# A nanobody against the helices of a helix-turn-helix protein

The starting design is a nanobody that lays its three CDR loops against a mostly helical patch on a helix-turn-helix protein from Xanthobacteraceae. Every structure and binding effect described here is a computed prediction, with no measurement behind it.

Target: MQFPPVSVRQIAAACALLGLTRSELSARAGVEDAILAGLDRAPPDDILIETLRQTLEAAGVDFIDGGAPGVRLRPPPEGLRADQLNASNDG

Starting binder: QVQLQESGGGLVQAGGSLRLSCAASGRTFNLFLMAWFRQTPGKEREFVAAISLTRGSTLYADSVKGRLTISRGNAKNTVSLQMNVLKPDDTAVYYCAAKAPSDGRVEIYWGQGTQVTVSS

Here is the predicted structure of the unmutated complex.
């Protein structure tokens, strides 16, 4: 079962979280800047949406699907885990 | 590194058909898209068709809609371009391309191209 594609709004939110301009997204995605300028004027095709999703995920966001769609920055690796704290505190 | 190998190019009369194939090899595990582009001398490389390797969705340039069909081949990471009702304007070098994510961006890989010549 394939997941539905991300929305144009989720893409915009991902760019905002990453601090990417349209020009920077086009360079990273390998797509023409004019194509990105047109995202709000016509429904984007699945190929474009998938390319943008792949680009933004590679740049460090997670897209959240389901009943409450969203986007978040991927957290950095942590050096301390909750199970290590629990193991140290087992009494 | 991804290597792309095109095949199936050649000379055909106007109105005729050709089938191009492209196979990807090497580090192919995260390829998500394969596509065809074409280029004539003195012009920029032009998009022809693309297919998602994950979703199966296709996209075509308006100039080729209804005449060219991209499909996945029998082997993994292989695509074909069925070219029907060919016109002299379709004469070009046809390049296979593939995309994968890498280090904050999408990388594109190119084949060496295969010549298609449509005689009038």
């Amino acid at each position: 079962m394939q997941f539905p594609p991300v929305s144009v709004r989720q893409i915009a939110a991902a760019c905002a979280l990453l601090g990417l301009t349209r020009s920077e997204l086009s360079a990273r995605a390998g797509v023409e800047d004019a194509i990105l300028a047109g995202l709000d004027r016509a429904p984007p095709d699945d190929i474009l949406i998938e390319t943008l999703r792949q680009t933004l995920e590679a740049a460090g966001v997670d897209f959240i699907d389901g009943g409450a769609p969203g986007v978040r920055l991927r957290p950095p690796p942590e050096g301390l885990r909750a199970d290590q704290l629990n193991a140290s505190n087992d009494g | 590194q991804v290597q792309l190998q095109e095949s199936g190019g050649g000379l055909v009369q106007a109105g005729g058909s050709l089938r191009l194939s492209c196979a990807a090899s090497g580090r192919t595990f995260n390829l998500f898209l394969m596509a065809w582009f074409r280029q004539t001398p003195g012009k920029e490389r032009e998009f022809v068709a693309a297919i998602s390797l994950t979703r199966g969705s296709t996209l075509y340039a308006d100039s080729v809609k209804g005449r060219l069909t991209i499909s996945r081949g029998n082997a993994k990471n292989t695509v074909s371009l069925q070219m029907n009702v060919l016109k002299p304007d379709d004469t070009a070098v046809y390049y296979c391309a593939a995309k994968a994510p890498s280090d904050g961006r999408v990388e594109i890989y190119w084949g060496q191209g295969t010549q298609v010549t449509v005689s009038s």

Numbering runs sequentially along each chain, without an antibody numbering scheme.

In CDR1, the binder's F32 and L33 lie against the target's helix around I47 and E50. In CDR2, S52 and T54 hydrogen bond to the target's E50, and S57 to its D46. CDR3 uses the backbone of G104 and V106 to hold the target's R28.

Each trial makes one or two swaps in the binder and is compared with the reference, the best design up to that point.

## The central helix and its borders

Trial 1 swaps F to Y at position 32, where the phenyl ring rests on the target's E50, T51 and Q54. Predicted binding places the variant far below the reference. It has no reliable pose, so new contacts can't be read. Tyrosine adds only a hydroxyl, which suggests this spot lacks either room or a partner for it.

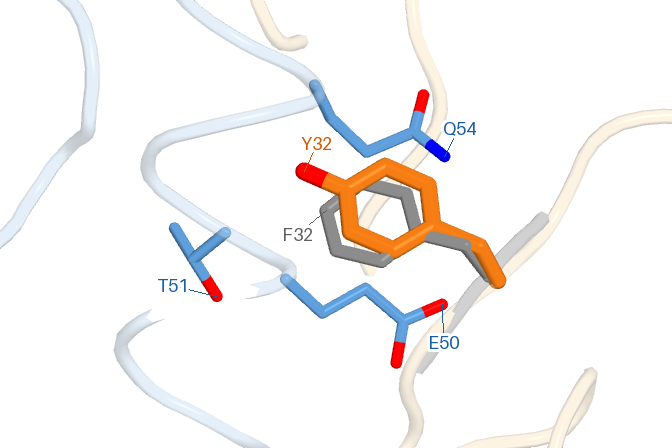
F to Y at position 32, overlaid on the earlier pose near the target's E50, T51 and Q54, with the old side chain gray, the new one orange and target residues blue. Dashes in these pictures mark polar contacts in a single prediction; only those that persist from model to model count as bonds in the text.

Trial 2 swaps D to I at position 103, a CDR3 residue with no lasting target contact. Computed affinity falls sharply, and the pose becomes uncertain. The contacts don't explain this, though aspartate may help shape the loop.

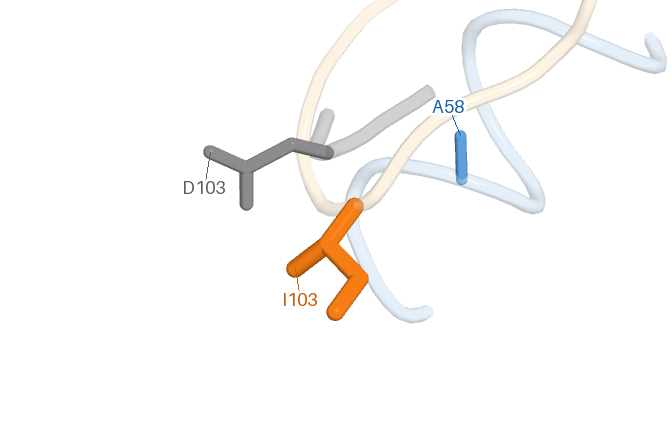
D to I at position 103, with the target's A58.

Trial 3 swaps T to N at position 54 and L to Q at position 59. The threonine hydrogen bonds to the target's E50, and the leucine lies against its D45 and I47. The predicted effect is strongly unfavorable, with no dependable pose. Asparagine could misplace the hydrogen bond, or glutamine could be too polar a cover for I47.

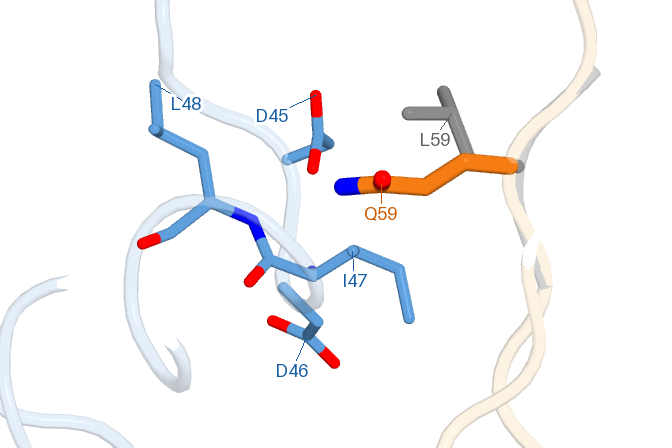
L to Q at position 59, overlaid on the earlier pose near the target's D45, D46, I47 and L48.

## CDR3 at R28, with partners in CDR2

Trial 4 swaps G to P at position 56, which has no steady contact, and R to V at position 105, which leans on the target's R28. This binder is predicted to underperform the reference. Valine still touches R28, and proline makes no regular contact. A stiffened CDR2 turn or the shorter side chain at 105 might be responsible.

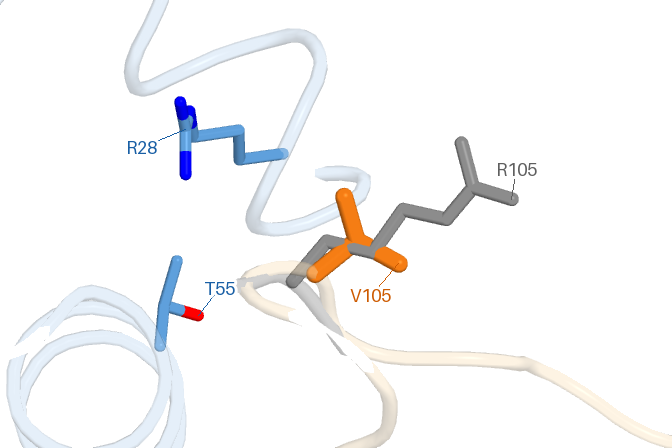
R to V at position 105, with the target's R28 and T55.

Trial 5 swaps R to N at position 105 and V to S at position 106. The arginine rests on the target's R28, while the valine bonds to R28 backbone to backbone and touches the target's A29, Q54 and T55. Modelled binding trails the reference badly, and no clear pose emerges. Both replacements are smaller and polar, so lost packing is a plausible cause.

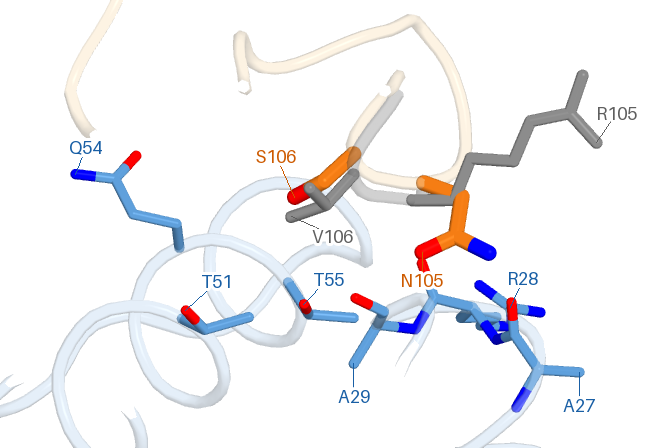
V to S at position 106 and R to N at position 105, overlaid on the earlier pose near the target's A27, R28, A29, T51, Q54 and T55.

Trial 6 swaps S to H at position 52 and G to V at position 104. The serine hydrogen bonds to the target's E50, and the glycine's backbone to its R28 and A58. The prediction is a large loss of affinity, without a settled pose. Either larger residue could crowd the interface, and valine also restricts backbone angles that glycine allows.

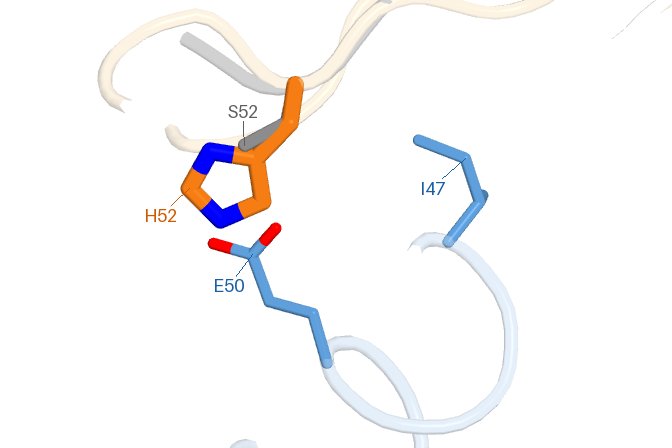
S to H at position 52, overlaid on the earlier pose near the target's I47 and E50.

## Side chains along the helix from I47 to A58

Trial 7 swaps F to L at position 32 and L to V at position 59. The old residues cover the target's E50, T51 and Q54, and its D45 and I47, respectively. The pair ranks far below the reference in predicted binding and yields no trustworthy pose. Both replacements are hydrophobic but smaller, so reach and shape probably matter.

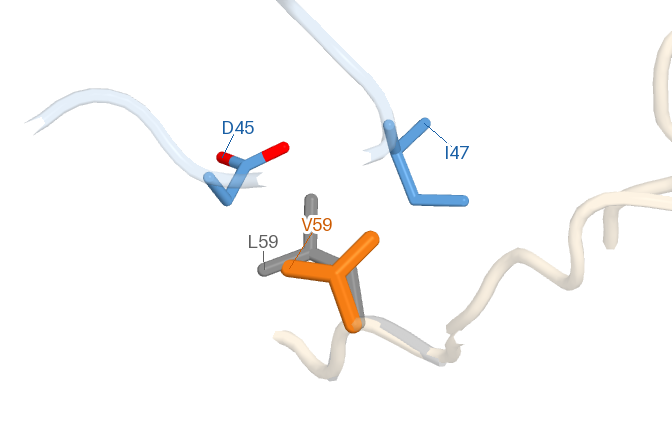
L to V at position 59, overlaid on the earlier pose near the target's D45 and I47.

Trial 8 swaps L to I at position 31, which has no steady contact, and P to I at position 101, which only grazes the target's Q54 and A58. Predicted affinity rises, and this variant becomes the reference. The binder's I101 now packs against Q54 and A58, while I31 still makes no regular contact. The added packing is a plausible reason, though neither swap is tested alone.

Other contacts shift too. The binder's A50 meets the target's I47, its K99 hydrogen bonds to the target's T51, and its R55 approaches the target's like-charged R53. The binder's S57 loses its bond to the target's D46, and its G104 and R105 lose their contacts with the target's R28.

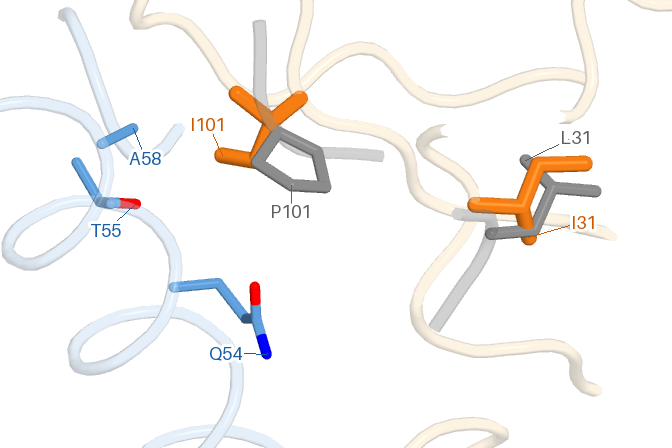
P to I at position 101 and L to I at position 31, with the target's Q54, T55 and A58.

Trial 9 swaps L to T at position 33, which sits on the target's I47, and R to Q at position 105, which now hydrogen bonds to the backbone of the target's A27. The computed verdict is strongly unfavorable, and the pose is unresolved. Threonine may cover I47 poorly, but the shorter glutamine could also contribute.

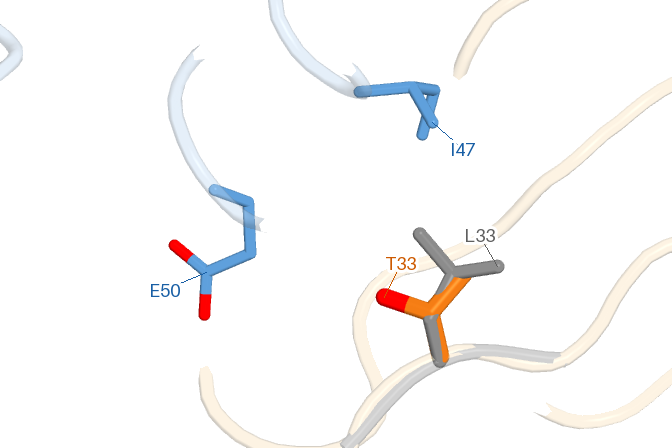
L to T at position 33, overlaid on the earlier pose near the target's I47 and E50.

Trial 10 swaps L to H at position 33, again over the target's I47, and S to H at position 52, which now just brushes its E50. The variant is expected to bind far worse than the reference and has no convincing pose. Two polar rings may be hard to fit here. Histidine at 52 has now appeared in two large losses, but never alone.

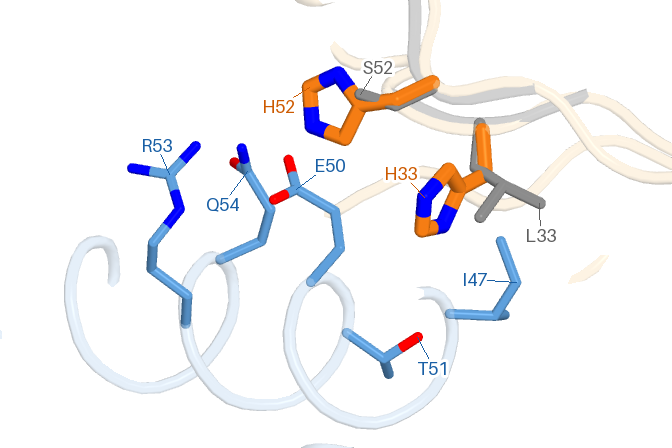
L to H at position 33 and S to H at position 52, overlaid on the earlier pose near the target's I47, E50, T51, R53 and Q54.

## The A27 and R28 edge

Trial 11 swaps R to Y at position 105, replacing the residue that bonds to the backbone of the target's A27. Modelled binding surpasses the reference, and the tyrosine is carried forward. It packs against both A27 and R28. A broad, neutral ring likely suits the target's arginine better than another positive charge does, and it offers more surface than the valine, asparagine or glutamine tried earlier.

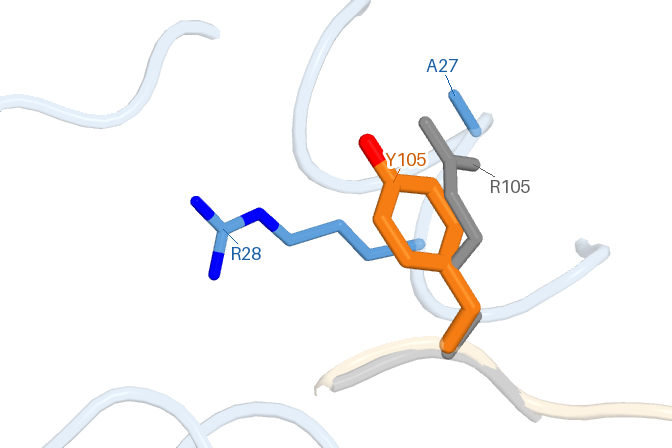
R to Y at position 105, with the target's A27 and R28.

## CDR2 around D46, I47 and E50

Trial 12 swaps T to S at position 54, the hydrogen bond donor to the target's E50. Predicted affinity is about even, so threonine stays. Serine keeps the bond, while the binder's I101 shifts from the target's T55 to its Q54. The hydroxyl appears to matter more than the methyl.

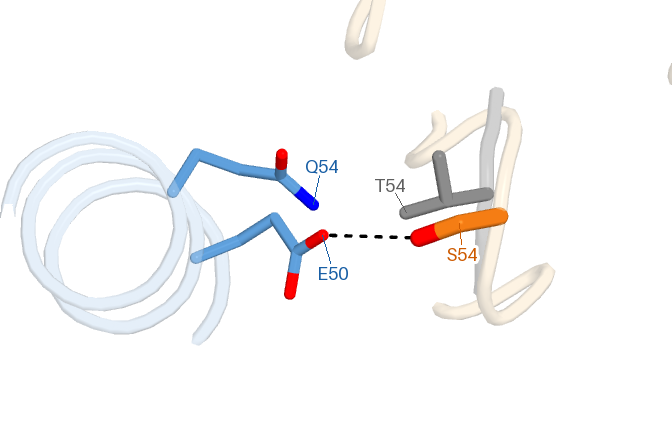
T to S at position 54, with the target's E50 and Q54.

Trial 13 swaps L to F at position 33, over the target's I47, and T to I at position 54, bonded to its E50. Computed binding puts this variant far below the reference. Phenylalanine still touches I47, but isoleucine has no steady contact, and the binder's L59 leaves the target's D45. Losing the hydroxyl fits the previous trial, although the bulkier ring may share the blame.

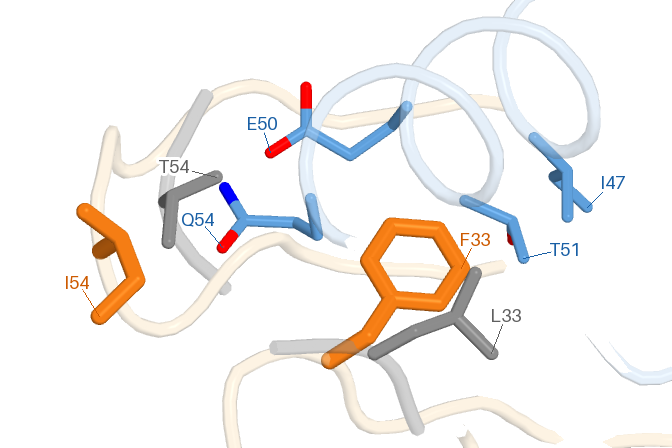
L to F at position 33 and T to I at position 54, with the target's I47, E50, T51 and Q54.

Trial 14 swaps A to M at position 50, which lies against the target's I47. Predicted affinity falls. Methionine keeps that contact and some new packing appears nearby, but the binder's T54 loses its bond to the target's E50, and its L59 slides from the target's D45 to D46. The longer side chain seems to push CDR2 out of position.

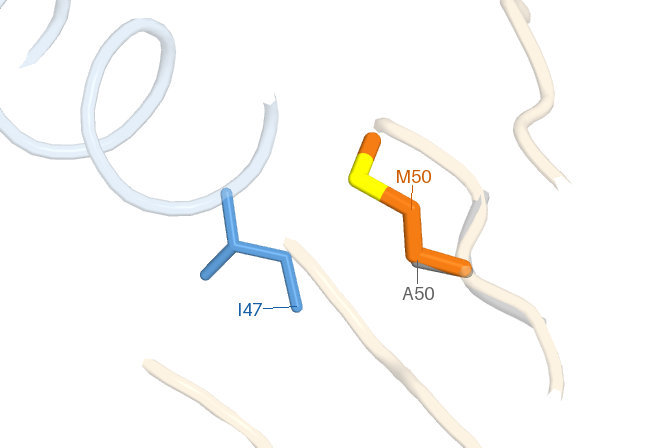
A to M at position 50 beside the target's I47, with the old binder overlaid on the new pose.

Trial 15 swaps S to T at position 52 and S to K at position 57. The first serine lightly touches the target's I47 and E50, and the second its Q2, D46 and I47. The predicted effect is favorable, and both swaps enter the reference. T52 packs against E50 and K57 against D46, while the binder's R55 leaves E50. Threonine's methyl may fill a gap, and lysine may benefit from the acidic surroundings.

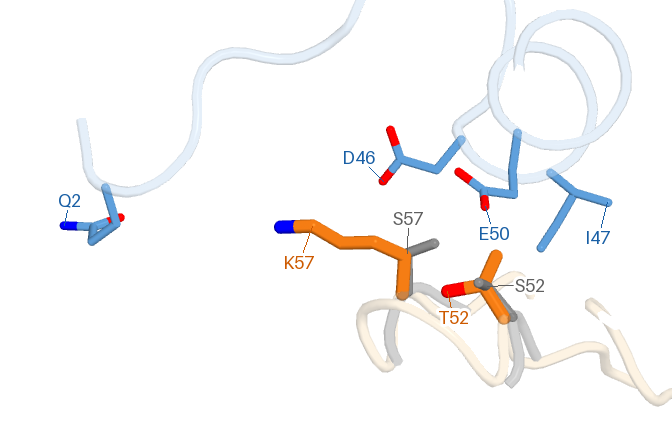
S to T at position 52 and S to K at position 57, with the target's Q2, D46, I47 and E50.

Trial 16 swaps K to S at position 57, which rests on the target's D46, and E to K at position 107, which has no steady contact. This binder roughly matches the reference in predicted binding, and neither swap is kept. Serine touches D46 and hydrogen bonds to it, perhaps making up for the lysine. K107 finds no lasting partner.

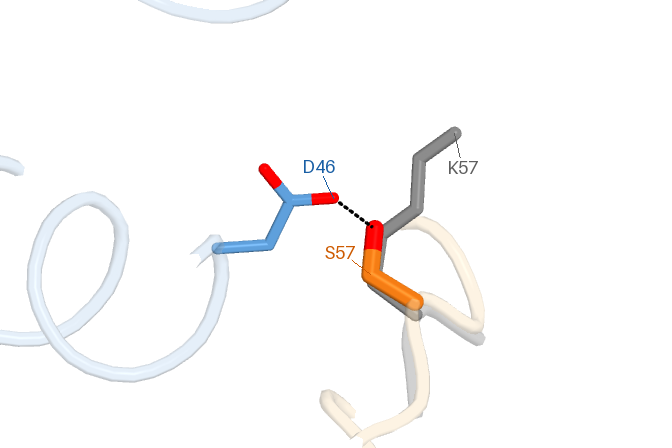
K to S at position 57, with the target's D46.

Trial 17 swaps K to S at position 57 alone, again opposite the target's D46. Modelled binding resembles that of the reference, which stays unchanged. Serine once more packs against D46 and bonds to it. Since lysine is dispensable, the gain in trial 15 most likely comes from T52.

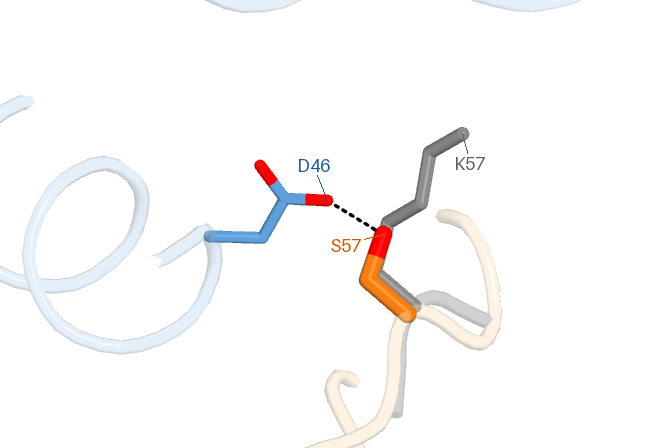
K to S at position 57 on its own, with the target's D46.

## The whole interface

The best design is the one from trial 15, carrying I31, T52, K57, I101 and Y105. It is predicted to bind far better than the start, with a confidently modelled interface.

Final binder: QVQLQESGGGLVQAGGSLRLSCAASGRTFNIFLMAWFRQTPGKEREFVAAITLTRGKTLYADSVKGRLTISRGNAKNTVSLQMNVLKPDDTAVYYCAAKAISDGYVEIYWGQGTQVTVSS

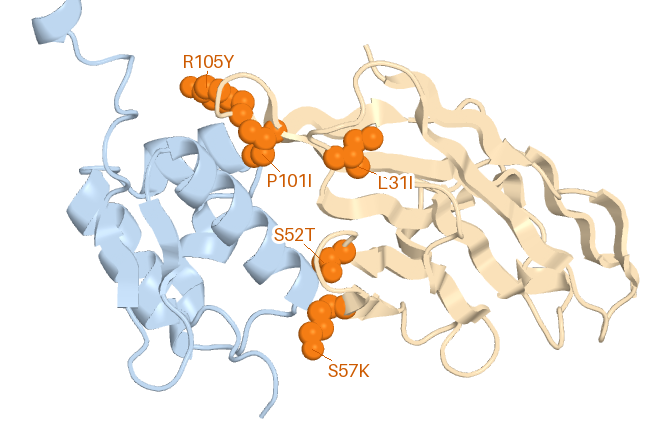
The final complex, with the target pale blue, the binder pale orange and side chains that differ from the start as orange spheres.

The predictions favor a closely fitted, largely hydrophobic cover for the target's central helix. The binder's F32 lies over E50, T51 and Q54, its L33, A50 and L59 surround I47, and its I101 adds packing on Q54. On the polar side, the target's E50 suits a small hydroxyl donor at binder position 54 and threonine at 52. The binder's K99 bonds to the target's T51, and either lysine or serine at 57 serves the target's D46. At the target's A27 to A29, the models prefer tyrosine at 105, beside V106 and its backbone bond to R28.

They disfavor tyrosine at 32, isoleucine in place of D103 and the bulk of methionine at 50. On weaker evidence from paired swaps, they also argue against histidine at 52, losing the hydroxyl at 54, replacing G104, and smaller or more polar residues at 33, 59 and 106.